# Redesigning a minibinder for a Curvibacter response regulator

The target is a response regulator from Curvibacter.

Target sequence: MKQRTLLIDDEPNIISALKRVLVPVFSEQVDFYFTSDLAVALTWIREIEFDVVVSDYLMPDMSGLEFIQVARTLQPEVVAMMLSASTEFEVMRTAVNELNVFKYLSKPWIAEELCRDLSAALEKSANERYQRELASIGLMQFRPTSAKPQS

Starting binder: QFKLKKKMDREILKEVREKFDKEMEEYLKEMEKLGKEFDVEMFLALNRILKKILKDIAKDFGLTPDQYLYFYINRAFPFFLREVREYIRSQ

This is the structural model for those sequences.
Amino acid sequence: MKQRTLLIDDEPNIISALKRVLVPVFSEQVDFYFTSDLAVALTWIREIEFDVVVSDYLMPDMSGLEFIQVARTLQPEVVAMMLSASTEFEVMRTAVNELNVFKYLSKPWIAEELCRDLSAALEKSANERYQRELASIGLMQFRPTSAKPQS
Amino acid sequence: QFKLKKKMDREILKEVREKFDKEMEEYLKEMEKLGKEFDVEMFLALNRILKKILKDIAKDFGLTPDQYLYFYINRAFPFFLREVREYIRSQ
Repeated sequence: MKQRTLLIDDEPNIISALKRVLVPVFSEQVDFYFTSDLAVALTWIREIEFDVVVSDYLMPDMSGLEFIQVARTLQPEVVAMMLSASTEFEVMRTAVNELNVFKYLSKPWIAEELCRDLSAALEKSANERYQRELASIGLMQFRPTSAKPQS
Repeated sequence: QFKLKKKMDREILKEVREKFDKEMEEYLKEMEKLGKEFDVEMFLALNRILKKILKDIAKDFGLTPDQYLYFYINRAFPFFLREVREYIRSQ
């Protein structure tokens, strides 16, 4: 089952550029949801479970700092990344104590680094899902109704 | 600097929080009278009103842009989201 990744950036040219880099690399692993429309992104995050969310920082009406908090309120397990100009990193880091953004990605990007960072986010999400599944199986294994001790 | 930062944060936090809580209480009561189904335009309008409320408070207390952003992102917006959590999950 493919992982789902949401990418929002209010600049359509950035969305097109992201598609061009990411889709060829991840099309067998990831169902991508790209939008430049905040209302569409809010609709999707309410209706669709995502493994990774990538948000632009500076957007009209709602910044990426706000959008990531909305995404986490609705989907606490989602792995979030921020896409921003490098000159904006210091403002964001100073403003936020504990946003828990997995990675801050710069614009412009190097394609290899963008792909590596998304792959790391997808791996983090998959590992956390696997650990939750192991915990569930371990609890069932410790309380089996059909298993009987021999010794 | 550590001492000045700690003292300013505590004093600003208490007074700004109290004022914010009063403004939000009236605001949230008005939201209870509105429709029950989620509407993206309404959520964005509520968010704009939240920003206006805090911007006016920041002006009254003389917050710098950095102090405003810090309080907004770490306190006001998370508080707002908790209060409207059921609304943003509604269908």

All structures and binding changes here are computational predictions, not measurements.

## Y to R at position 72, L to H at position 81

Each design is compared with the template, the best design so far, which begins as the starting binder. Its Y72 rests against target E66 and hydrogen-bonds to it, while its L81 lies against target Q69 and V70. Both binder residues sit in helix 3.

Versus the template, this double variant is predicted to bind far more weakly. It has no reliable placement on the target. Losing a nonpolar contact at 81 may matter, but neither substitution can be blamed alone.

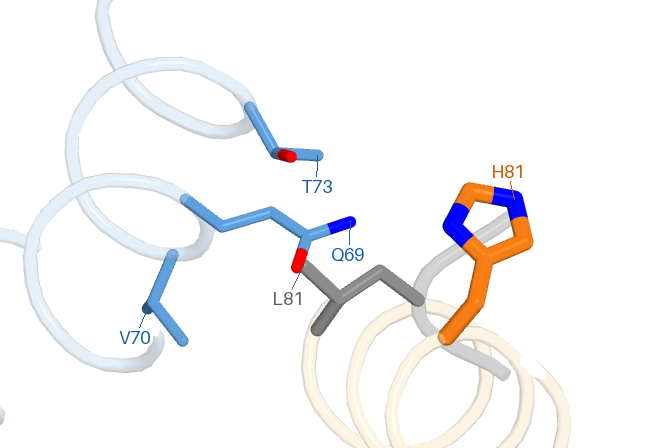
L to H at position 81, with the old side chain gray, the new one orange and target Q69, V70 and T73 blue. These views use one predicted model apiece and draw its polar contacts as dashes; the description keeps to bonds found in a majority of the models.

## K to L at position 51

Binder K51, in helix 2, forms a salt bridge with target E66 and a hydrogen bond to the backbone of target D61. With leucine here, predicted binding weakens sharply, and the binder's position becomes uncertain. Leucine can make neither interaction, so it probably suits this acidic patch poorly.

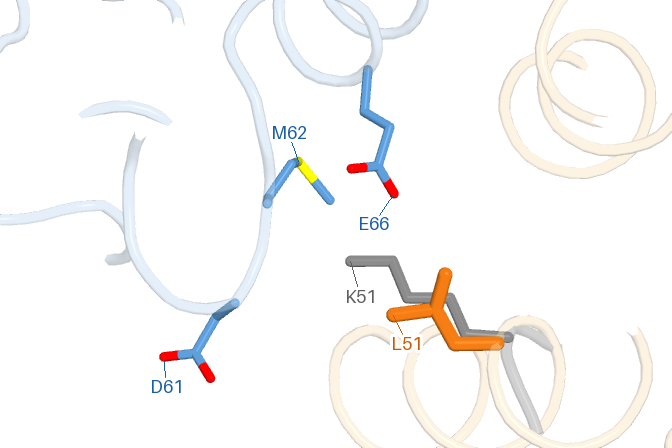
K to L at position 51, overlaid on the template's pose, with target D61, M62 and E66.

## N to F at position 47

Binder N47, in helix 2, only grazes target D61, M62 and E66. Applied to this binder, phenylalanine is predicted to be highly detrimental to binding.

The ring settles against target M62 and E66, but binder I73 loses its contact with target L65 and its backbone hydrogen bond to target Q69. The added bulk may gain local packing by displacing the neighboring helix.

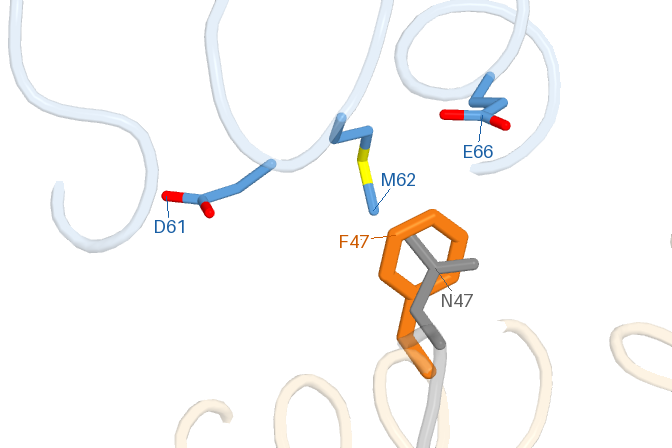
N to F at position 47, beside target D61, M62 and E66.

## L to Y at position 81

This substitution changes only binder L81, which meets target Q69 and V70. Carrying tyrosine, the binder is severely impaired in modelled binding, and no convincing complex emerges. A long, rigid ring with a hydroxyl may not fit where leucine does.

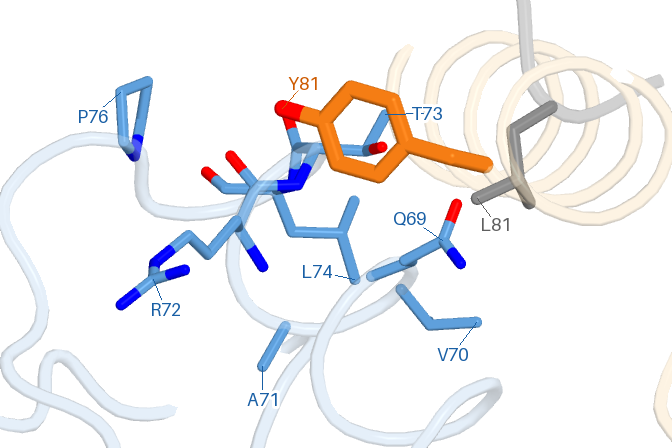
L to Y at position 81, overlaid on the template's pose, with target residues including Q69, V70, T73 and L74.

## F to E at position 43

Binder F43, in helix 2, nestles against target L42, M62 and V70. Compared with the template, the glutamate variant is expected to bind much more weakly. Its contacts cannot be assigned reliably, but the likely cost is placing a charge against a hydrophobic patch while removing the ring that covered it.

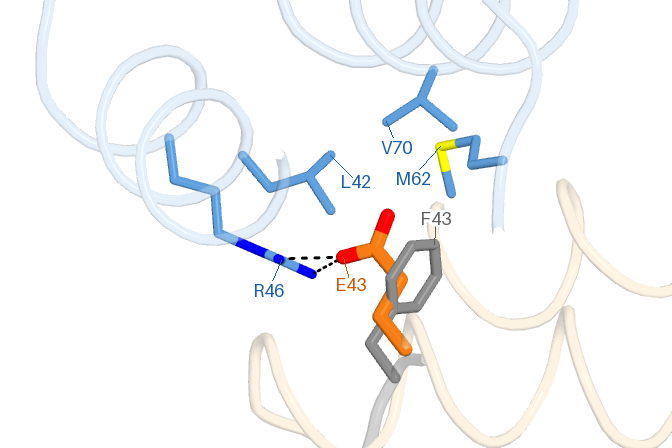
F to E at position 43, with target L42, R46, M62 and V70.

## L to E at position 44, I to Y at position 88

In helix 2, binder L44 touches target L38 and L42. In helix 3, binder I88 touches target L74 and makes a backbone hydrogen bond to target R46.

With both substitutions, computed binding falls steeply, leaving no dependable bound arrangement. A charge beside the target's leucines is a plausible cause, though the larger ring at 88 could also contribute.

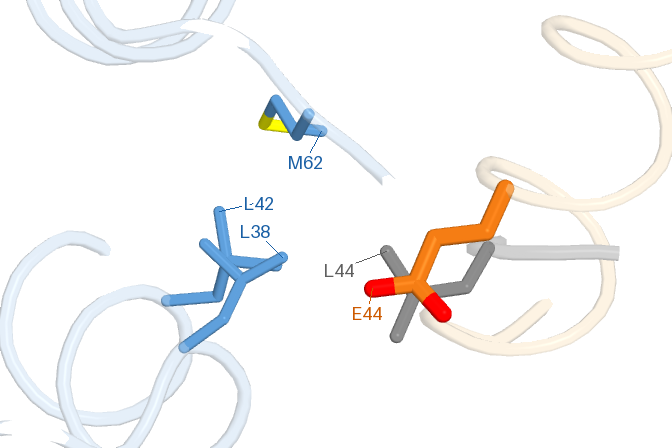
L to E at position 44, with target L38, L42 and M62.

## R to L at position 85

Binder R85, in helix 3, leans on target T73. Leucine here is predicted to be beneficial for binding, and this design becomes the template.

L85 makes only glancing contact with target T73 and L74, so added packing does not readily explain the gain. A compact, uncharged side chain may simply be easier to accommodate beside this partly nonpolar surface.

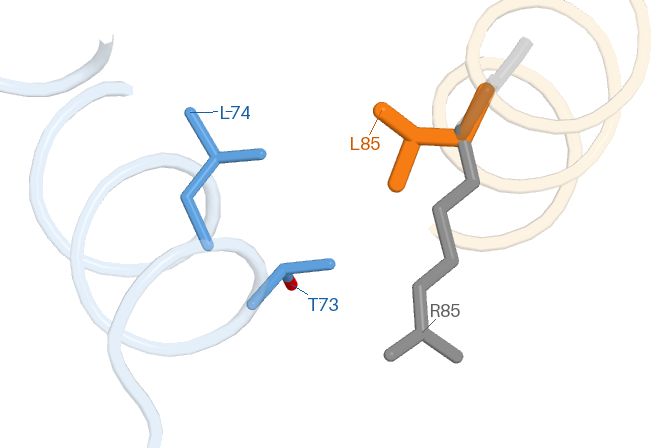
R to L at position 85, next to target T73 and L74.

## N to H at position 47

In the new template, binder N47 still just brushes target D61, M62 and E66. Carrying histidine, the binder is impaired in predicted binding, so asparagine stays.

H47 hydrogen-bonds to the backbone of target D61 and rests on target M62, and binder Y70 gains a hydrogen bond to target N97. However, binder K51 loses its salt bridge to target E66, which may outweigh those additions.

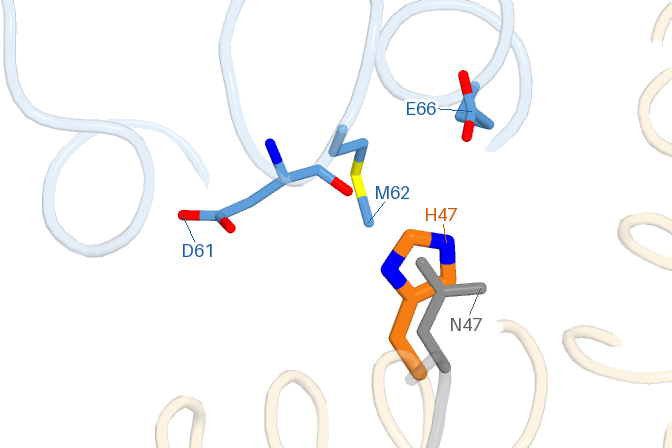
N to H at position 47, with target D61, M62 and E66.

## F to A at position 38, V to P at position 40

Binder F38, in a loop, lightly touches target R46. Binder V40, in helix 2, sits against target A39, L42 and T43. Relative to the template, the variant binds far more weakly in the model.

P40 still meets target A39 and L42, while A38 has no lasting contact. Helix 2 gains interactions with target D61 and M62, but binder F2, L69 and Y70 lose their packing around target T94 and A95. Proline's constrained backbone or the missing ring could be shifting how the binder sits.

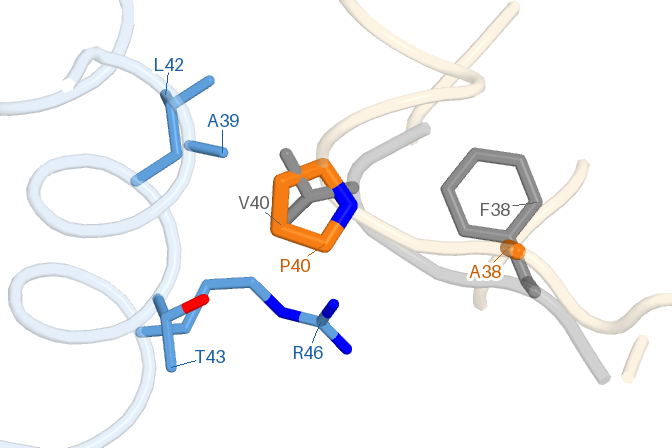
V to P at position 40 and F to A at position 38, with target A39, L42, T43 and R46.

## F to I at position 2, Y to R at position 70

Binder F2, in a loop, contacts target T94, and binder Y70, in helix 3, contacts target A95. With these substitutions, predicted binding holds about steady, and the template is kept.

I2 makes no persistent contact, while R70 still lies against target A95, perhaps using the nonpolar stretch of its side chain. This part of the interface seems fairly tolerant.

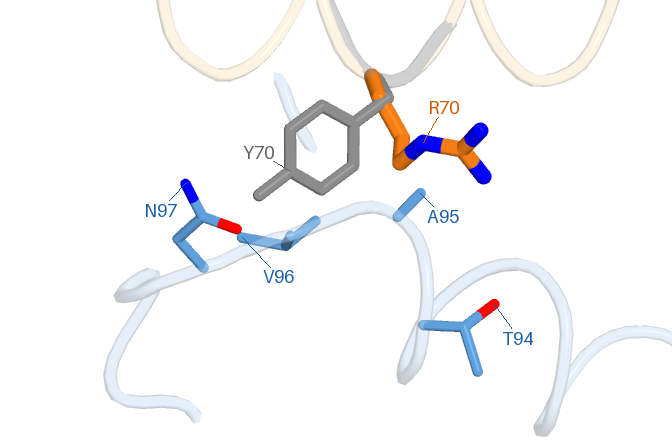
Y to R at position 70, with target T94, A95, V96 and N97.

## F to N at position 43

Here binder F43, which covers target L42, M62 and V70, gives way to a small, neutral, polar residue. The substitution is predicted to be very damaging to binding, and the model finds no trustworthy docking arrangement.

Since asparagine and glutamate both fare badly, charge alone is an unlikely explanation. The shared loss is a large hydrophobic side chain.

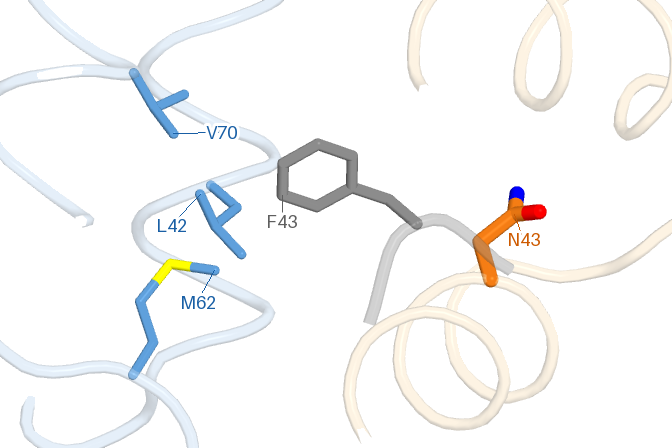
F to N at position 43, overlaid on the template's pose, with target L42, M62 and V70.

## F to N at position 38, F to H at position 77

The binder's loop residue F38 skims target R46, whereas its F77, in helix 3, lies across target M62, E66, Q69 and V70. Carrying both substitutions, the binder is greatly impaired in computed binding and lacks a well-defined position on the target.

A smaller, more polar ring at 77 could weaken central packing. Yet both designs that replace F38 fare badly, so that position may matter too.

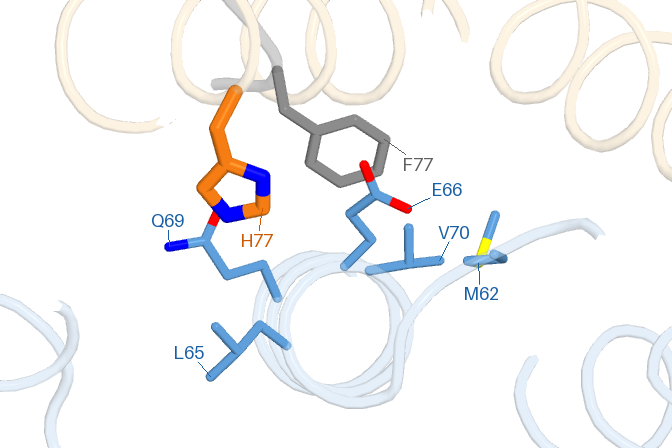
F to H at position 77, with target M62, L65, E66, Q69 and V70.

## V to A at position 40, Y to N at position 72

Binder V40 touches target A39, L42 and T43, and binder Y72 both presses against and hydrogen-bonds to target E66. Set against the template, this variant is predicted to bind tighter. It becomes the template, with L85 retained.

A40 now touches only target A39, and N72 keeps the hydrogen bond to target E66. Binder L44 gains packing with target L38 and A39, as does binder F2 with target A95. Meanwhile, binder K51 loses its hydrogen bond to target D61, and binder L81 loses contact with target Q69. Smaller side chains may let the helices settle better, though neither substitution is tested alone.

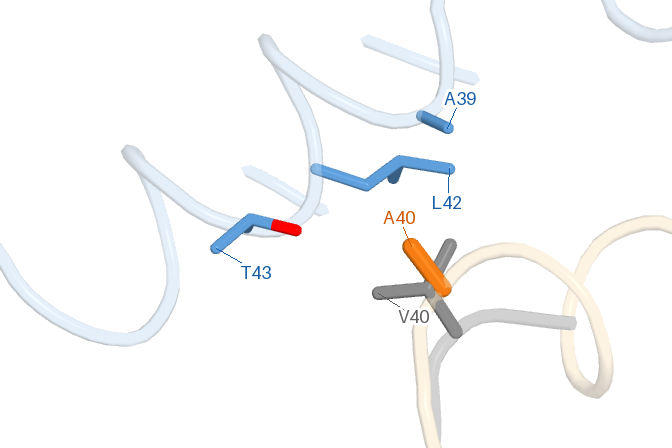
V to A at position 40, with target A39, L42 and T43.

## R to E at position 89

Binder R89, in helix 3, has no stable contact with the target. Reversing its charge is predicted to be roughly neutral for binding, and the substitution is not kept.

E89 does not engage the target either, which probably explains the tolerance. Elsewhere, packing is gained at target V91 and Q69 and lost at target A95 and V96.

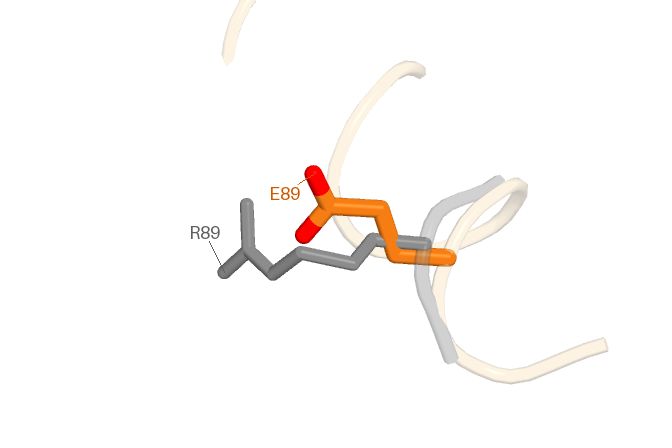
R to E at position 89, with no target residue near enough to show.

## L to E at position 69

Binder L69, in helix 3, sits at the fringe of target Y57, L65, V91 and A95. With glutamate, modelled binding stays about level, so the template stands.

E69 remains in faint contact with target Y57, L65 and A95, amid some repacking elsewhere. Unlike position 43, this site is loosely engaged, and a charge can probably stay exposed to water.

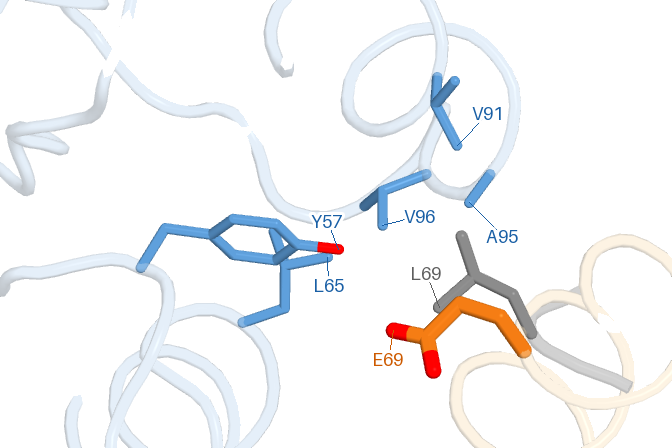
L to E at position 69, with target Y57, L65, V91, A95 and V96.

## N to H at position 47, alongside A40 and N72

In the current template, binder N47 hydrogen-bonds to the backbone of target D61 and rests against target M62. Carrying histidine, the binder is essentially unchanged in predicted binding, and N47 is retained.

H47 preserves those contacts and adds a hydrogen bond to target E66. Binder K51 again loses its salt bridge but regains its bond to the backbone of target D61. These additions may offset the loss, which would explain why the same substitution fares differently on different templates.

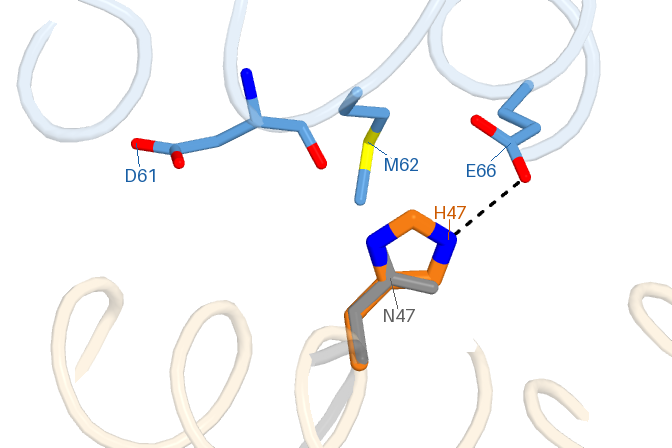
N to H at position 47, with target D61, M62 and E66.

## What this target wants from a binder

The best design overall is: QFKLKKKMDREILKEVREKFDKEMEEYLKEMEKLGKEFDAEMFLALNRILKKILKDIAKDFGLTPDQYLYFNINRAFPFFLREVLEYIRSQ

It combines V to A at position 40, Y to N at position 72 and R to L at position 85. It is predicted to bind far better than the starting binder, with a confidently modelled interface.

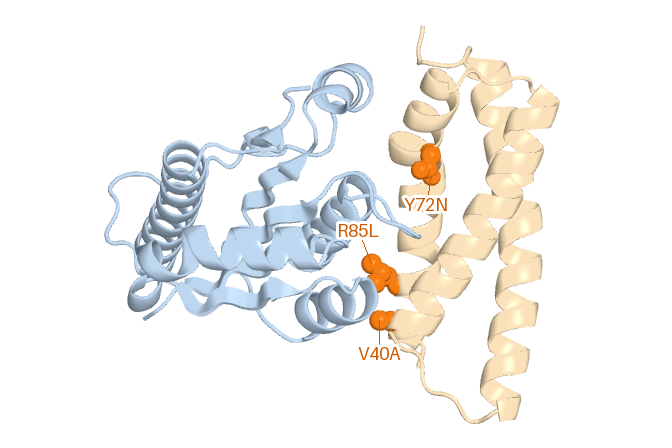
The whole final complex, with the target pale blue, the binder pale orange and side chains that differ from the start as orange spheres.

The predictions favor a hydrophobic center on binder helices 2 and 3. Binder F43 and F77 cover the patch around target M62 and V70, flanked by binder L44, I73 and L81. The clearest evidence supports keeping a large nonpolar residue at 43 and leucine rather than tyrosine at 81. Support for L44 and F77 comes from paired substitutions, and for I73 from contacts alone.

Target D61 and E66 favor polar partners: lysine at binder position 51, with R48, N47 and N72 alongside. Toward the edges, the predictions prefer leucine at binder position 85 and the smaller A40 and N72 as a pair, while positions 2, 69, 70 and 89 tolerate the substitutions tried.

They disfavor polar residues at 43, leucine at 51, a bulky ring at 47, and proline at 40 combined with alanine at 38. A new local contact is worth pursuing only when the rest of the predicted interface can accommodate it.